Q: The target is a MIP18 family-like domain-containing protein from Campylobacterota, and the binder is a 78-residue minibinder.

Target sequence: MNLEEKEIEVDNDGIEDIEDHEKKYGKPEEIKKEIIKYLKTIYDPEIPVNIYDLGLIYDLKLKRRPDGYEAIITMTLTSVVCPVGESIVEMVKNIANKIDGLAEVTVNLTFDPPWDRSKMSDEAKLVLGMM

Starting design: SELERVKELLFQRNSGHRQWKALLKASKKQKRQMERMGLQGTEGYREVKERVPRVKRDVKMFERQIRQLEERKAELEQ

Structure prediction before any mutation:
Amino acid sequence: MNLEEKEIEVDNDGIEDIEDHEKKYGKPEEIKKEIIKYLKTIYDPEIPVNIYDLGLIYDLKLKRRPDGYEAIITMTLTSVVCPVGESIVEMVKNIANKIDGLAEVTVNLTFDPPWDRSKMSDEAKLVLGMM
Amino acid sequence: SELERVKELLFQRNSGHRQWKALLKASKKQKRQMERMGLQGTEGYREVKERVPRVKRDVKMFERQIRQLEERKAELEQ
């Protein structure tokens, strides 16, 4: 699924004044773009491609909070036994520290469906010489 | 715009280059430490011995890609 083209799902979570919230913290589409920008700077230590272009990000949702947005990121790793998987998850969570308006990143780690090479973007395949 | 795309790719590739250079440095250090400890016959040593040249090749790939992107950026800024 191409997350950049998908309309971002936003849970308002009882926030009533949406216009005021967006004035303070930004529009959901802007937050999505910033999250994807930083995901593209996080690399898998086994494959020299960023985790977004590897296809490790299965879903991205936003939830409004009084203090900004929470991002809920569903993602996987290239294998169940990835020894640095905890470090990658922590780097994804730390994206909250890089984006004004983003209060928290929650990571749902899953291996269903398992990742395979077909999930890589065309750019990733080109970088690796597979095209 | 093409210039904005090139700048975005440079942002990404410089991050990857930095990460992979650190991995290369750590991998070489680990290999030397295992050699000093006499661990050359272990599976762990075999893994690190294979990892060093792989990571070095990937560092060179990042450097080539960054050089090409910087050249293209300079062309677009003229």

How does this design sit on the target?

A: Every structure and binding outcome here is a prediction, with no measurement behind it. Binder helix 1 runs along a target helix and the loop after it. Its F11 rests on target K37, Y38 and T41, while its Q12, S15 and Q19 hydrogen-bond to the target backbone around T41 and Y43. Binder W20 lies against target P45, I47 and P48. From binder helix 2, D58, M61 and F62 gather around that same P48. Binder R5 and R13 form salt bridges with target E123. This design is the first reference, and a variant replaces the reference only by outperforming it.

Q: What does Q12E do in the first round?

A: Predicted binding is about the same, so the reference stays. Like glutamine, the similarly shaped glutamate lies against target K40 and hydrogen-bonds with target Y43 through the backbone. It also brings a negative charge near target D53, at no evident cost here.

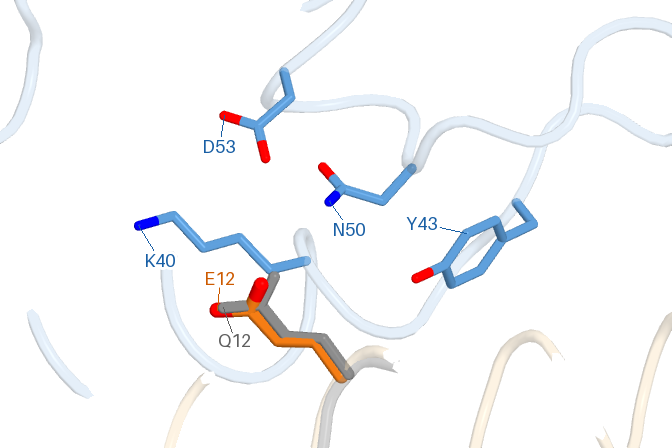
Q12E, with the old side chain in gray, the new one in orange, and target K40, Y43, N50 and D53 in blue. The close-ups each come from a single predicted structure, whose polar contacts are dashed; some don't hold up in repeat predictions, and the text doesn't count them.

Q: And F11N?

A: Predicted affinity decreases, and the mutation is dropped. Phenylalanine covers target K37, Y38 and T41, whereas the asparagine variant cannot be placed reliably. A small polar amide probably cannot replace a ring's broad nonpolar contact.

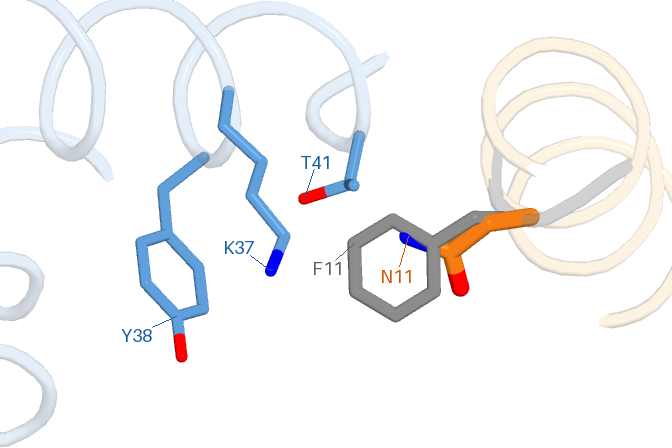
F11N beside target K37, Y38 and T41.

Q: How does E8F fare?

A: It is predicted to impair binding and is not kept. Binder E8, on helix 1, has no lasting contact with the target, yet phenylalanine there leaves the binding mode uncertain. The contacts do not explain why.

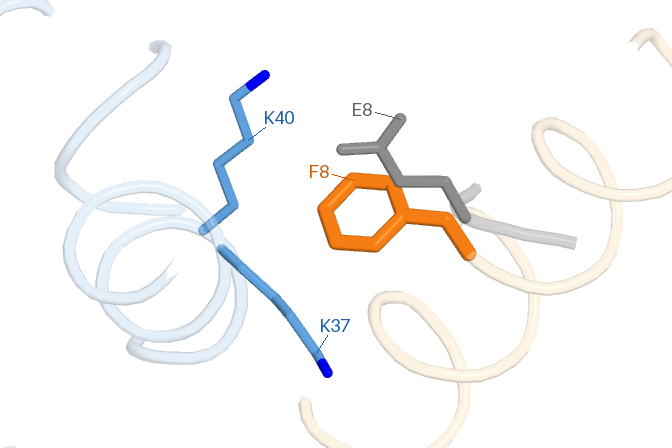
E8F with target K37 and K40.

Q: What about R54E, on helix 2?

A: Predicted binding is much stronger, and this becomes the reference. The arginine only grazes target P45 and E46, and the glutamate makes no consistent contact. Elsewhere, hydrogen bonds appear from binder W20 to the backbone of target D44, and from binder R51 to that of target P45. The benefit may therefore be indirect, with neighbors settling better against the loop. Simple charge attraction is an unlikely cause, since target D44 and E46 are themselves acidic.

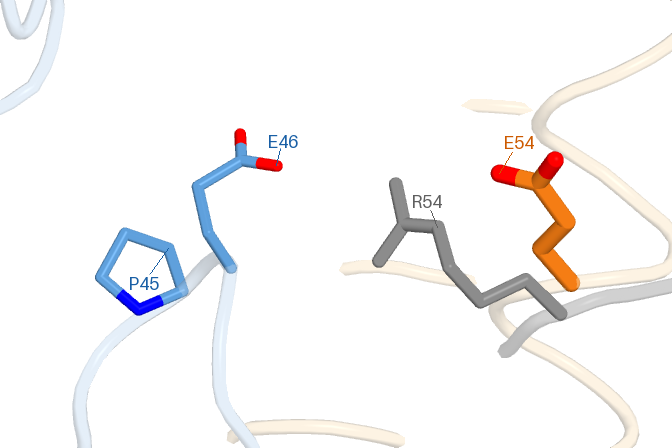
R54E near target P45 and E46.

Q: What happens with Q12E on this new reference?

A: This time the design is less likely to bind, by the model, so glutamine stays. The contacts with target K40 and Y43 persist and the charge again sits near target D53, but binder W20 loses its hydrogen bond to target D44. Repulsion may matter more in this arrangement. A mutation that is neutral in one design need not be neutral in the next.

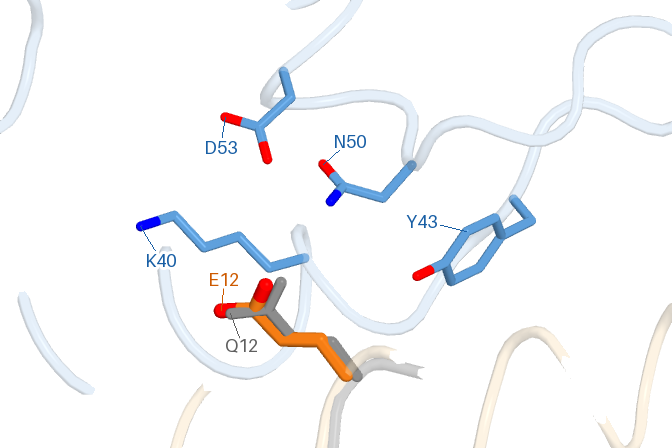
Q12E among target K40, Y43, N50 and D53.

Q: What comes of Q65S?

A: Predicted affinity hardly moves, and the reference holds. Binder Q65, on helix 2, just brushes target V127, and the shorter serine loses that touch, which apparently contributes little.

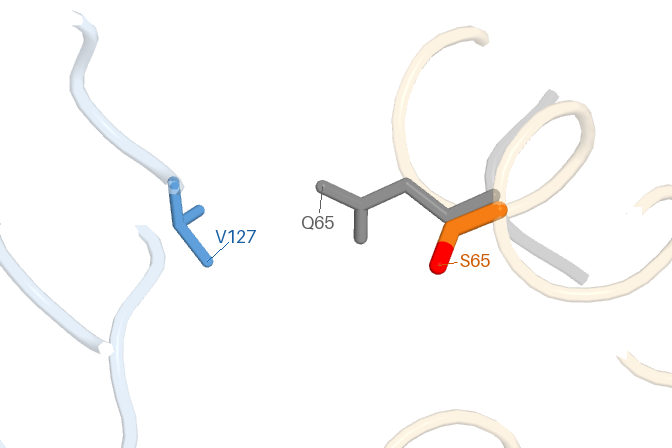
Q65S with target V127.

Q: And Q19G, on helix 1?

A: Predicted binding is far weaker, and the mutation is discarded. Binder Q19 hydrogen-bonds to the backbone of target T41 and Y43 and leans on that tyrosine. With glycine, no dependable pose emerges. Losing the side chain removes those bonding groups, and glycine may also loosen the helix.

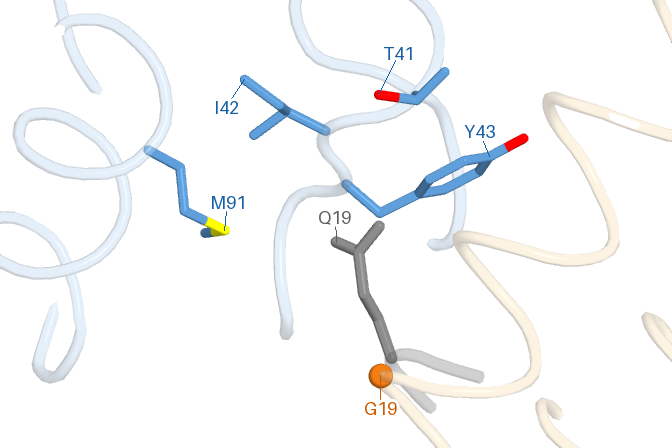
Q19G beside target T41, I42, Y43 and M91.

Q: How does Q65M compare with the reference?

A: The two are about equally likely to bind, by the model, so the reference is unchanged. Methionine settles against target V127, which glutamine only skims, while binder W20 loses its hydrogen bond to target D44. These changes may offset each other, or both may be minor.

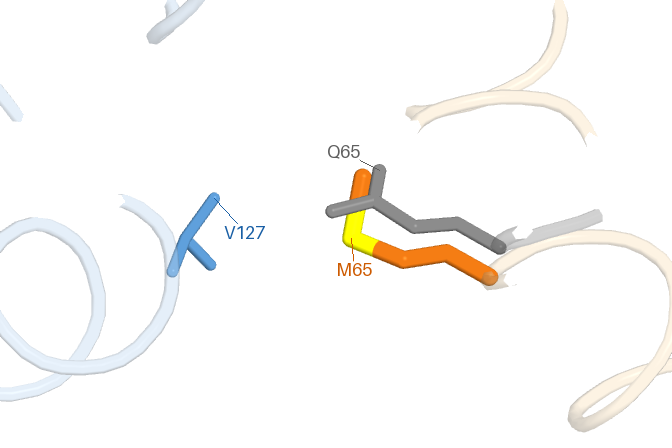
Q65M next to target V127.

Q: What does Q19I give?

A: A large decrease in predicted affinity, so glutamine is retained. Isoleucine offers bulk, but its side chain cannot hydrogen-bond to target T41 or Y43, and the binder's placement becomes uncertain. Together with the glycine result, this suggests that the position needs glutamine's reach and polar tip.

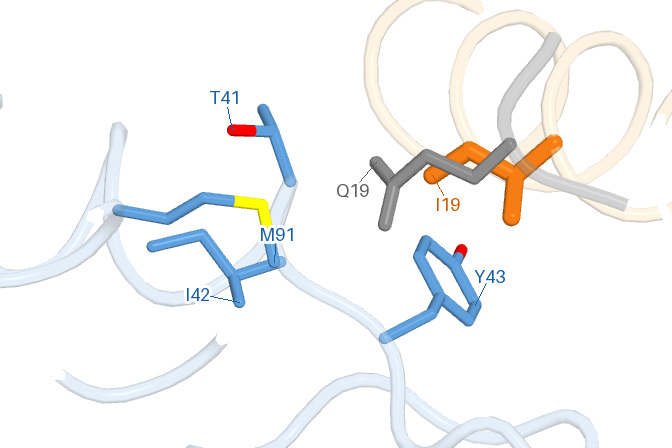
Q19I with target T41, I42, Y43 and M91.

Q: What about the pair S15A/F62W?

A: Together they are predicted to impair binding severely, and neither is carried forward. In the reference, binder S15 touches target T41 and hydrogen-bonds to its backbone, while binder F62 sits against target Y43 and P48. The variant has no trustworthy pose. Alanine removes a hydroxyl and tryptophan may crowd the loop, but this round cannot separate their effects.

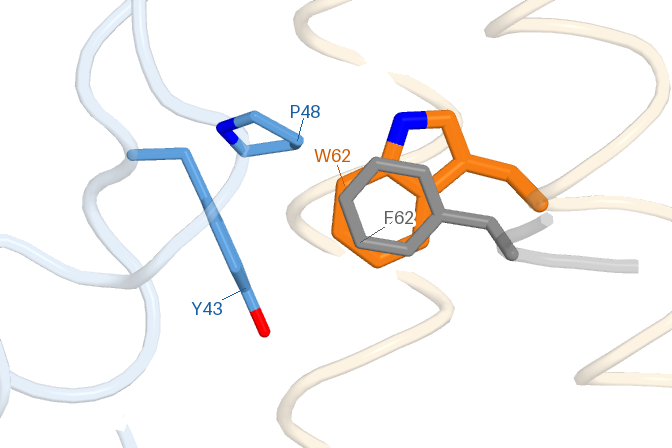
F62W beside target Y43 and P48.

Q: How does D58W turn out?

A: Predicted affinity increases greatly, making R54E/D58W the reference. On helix 2, the aspartate contacts target P48, and tryptophan keeps that contact while also reaching target L128. Binder M61 loses its contact with that proline. A large aromatic ring plausibly suits this nonpolar patch better than a carboxylate, which is costly to take out of water.

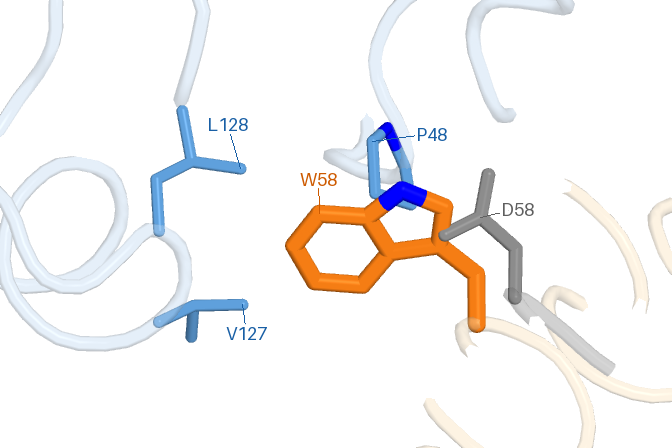
D58W with target P48, V127 and L128.

Q: And Q12F?

A: By the model, the design is much less likely to bind, and it is set aside. Phenylalanine preserves the contact with target K40 and the backbone hydrogen bond with target Y43, and even adds target K37, so the contacts do not account for the drop. A hydrophobic ring may simply be a poor match for these charged surroundings.

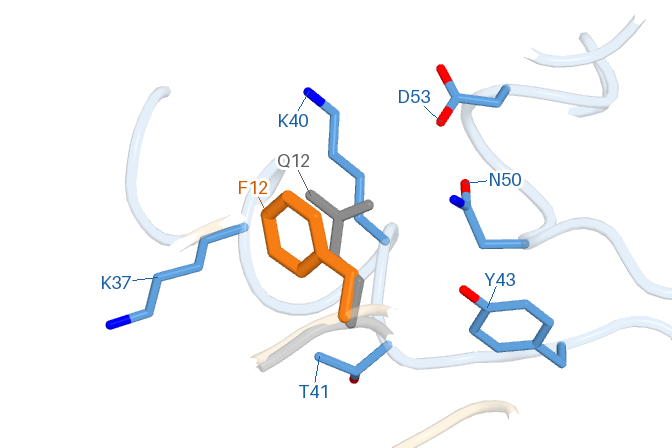
Q12F among target K37, K40, T41, Y43, N50 and D53.

Q: What is the result of G16L?

A: Much weaker predicted binding, so glycine stays. Binder G16, on helix 1, lightly touches target Y43, and the leucine variant finds no convincing placement. Having no side chain probably lets the helix approach the target loop closely, and leucine would get in the way.

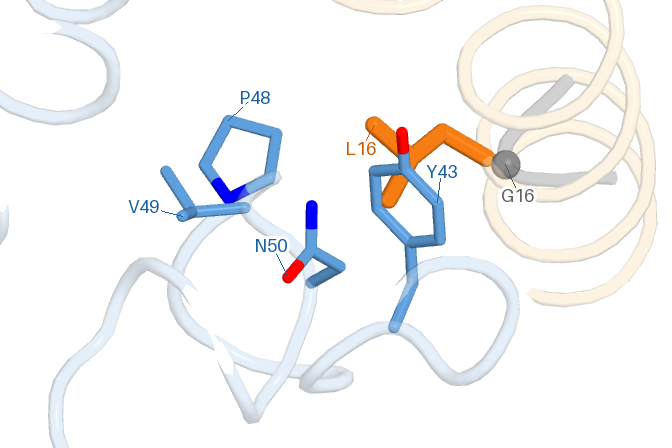
G16L, laid onto the earlier design's pose, with target Y43, P48, V49 and N50.

Q: What does R67K do?

A: It leaves predicted binding essentially unchanged and is not adopted. Neither residue makes a persistent target contact from this spot on helix 2, and the positive charge is conserved.

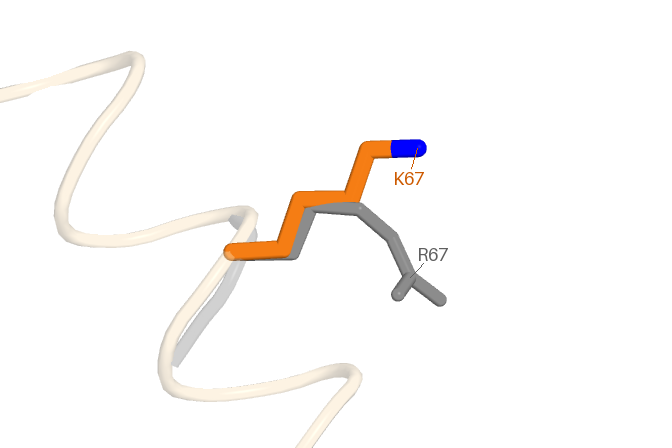
R67K, with no target residue near enough to be drawn.

Q: How about F62L?

A: Predicted binding is weaker, so the reference stands. Phenylalanine lies against target Y43 and P48, whereas leucine only grazes the tyrosine. Binder W20 gains contact with target Y43 and binder M61 regains target P48, but these apparently do not make up for the missing ring.

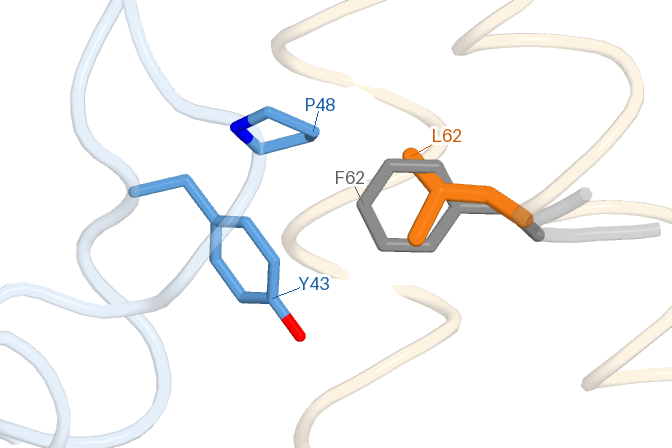
F62L near target Y43 and P48.

Q: What happens with W20Y/E54R?

A: The pair is predicted to improve binding and gives the new reference. Binder W20 contacts target P45 through P48 and hydrogen-bonds to the backbone of target D44. Tyrosine instead lies against target Y43, D44 and P48, bonding to the backbone of both D44 and I47. Binder position 54 returns to arginine, without a stable target contact before or after.

The neighbors shift too. Binder W58 trades target L128 for P45 and E46, binder R51 loses its bond to target P45, and binder F62 leaves target P48. Tyrosine's fit to the loop backbone is a plausible cause of the gain, but neither mutation is tested alone on this reference, so neither can take the credit.

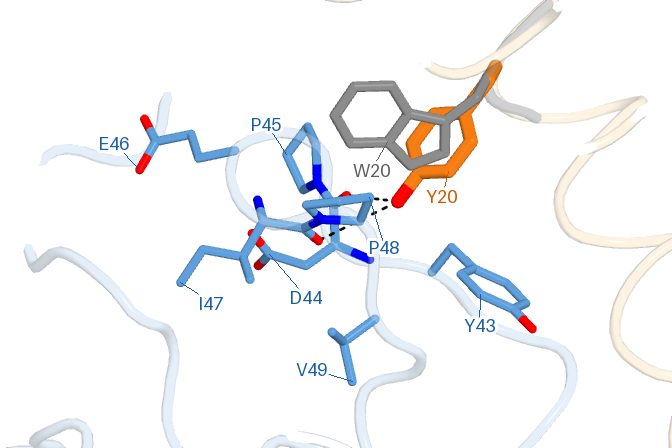
W20Y beside target Y43, D44, P45, E46, I47, P48 and V49.

Q: And G16V?

A: Predicted affinity decreases sharply, and the mutation is rejected. Glycine sits just within reach of target Y43, and with valine the pose is no longer well defined. As with leucine, lack of room is the likely reason.

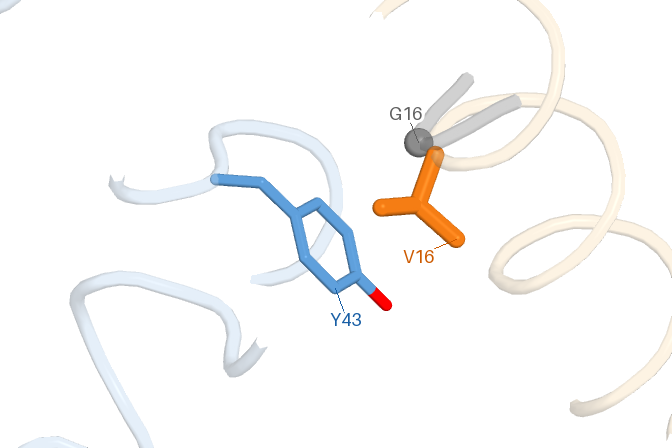
G16V next to target Y43.

Q: Which design comes out best overall?

A: The one carrying W20Y/D58W, with far stronger predicted binding than the start and a confidently modelled interface. R54E is absent because it reverts along the way.

Final design: SELERVKELLFQRNSGHRQYKALLKASKKQKRQMERMGLQGTEGYREVKERVPRVKRWVKMFERQIRQLEERKAELEQ

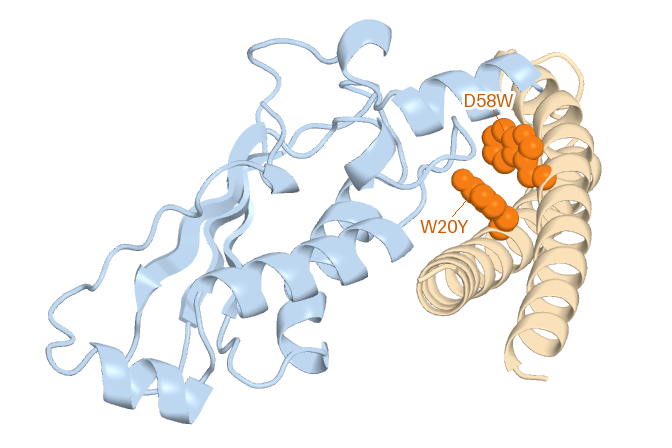
The final complex, with the target in pale blue, the binder in pale orange, and side chains that differ from the start as orange spheres.

Q: What does this target want from a binder?

A: The predictions favor hydrogen bonds to the target backbone between T41 and I47, surrounded by aromatic packing. On binder helix 1, that means glutamine at 19 and an aromatic residue able to hydrogen-bond at 20, which is tyrosine in the best design. Binder S15 also bonds to this backbone, though its contribution is never isolated. Binder F11 covers the target helix, and binder R5 keeps a salt bridge with target E123.

On helix 2, the predictions favor tryptophan at 58 over target P45 and P48, with binder M61 alongside, and phenylalanine at 62 against target Y43. Binder positions 65 and 67 tolerate the mutations tried, while 54 shows that a residue with little direct contact can still matter.

In the binder, the predictions argue against bulk in place of G16, removing the amide of Q19, shrinking F11 or F62, putting phenylalanine at 8 or 12, and placing a negative charge at 12, close to target D53.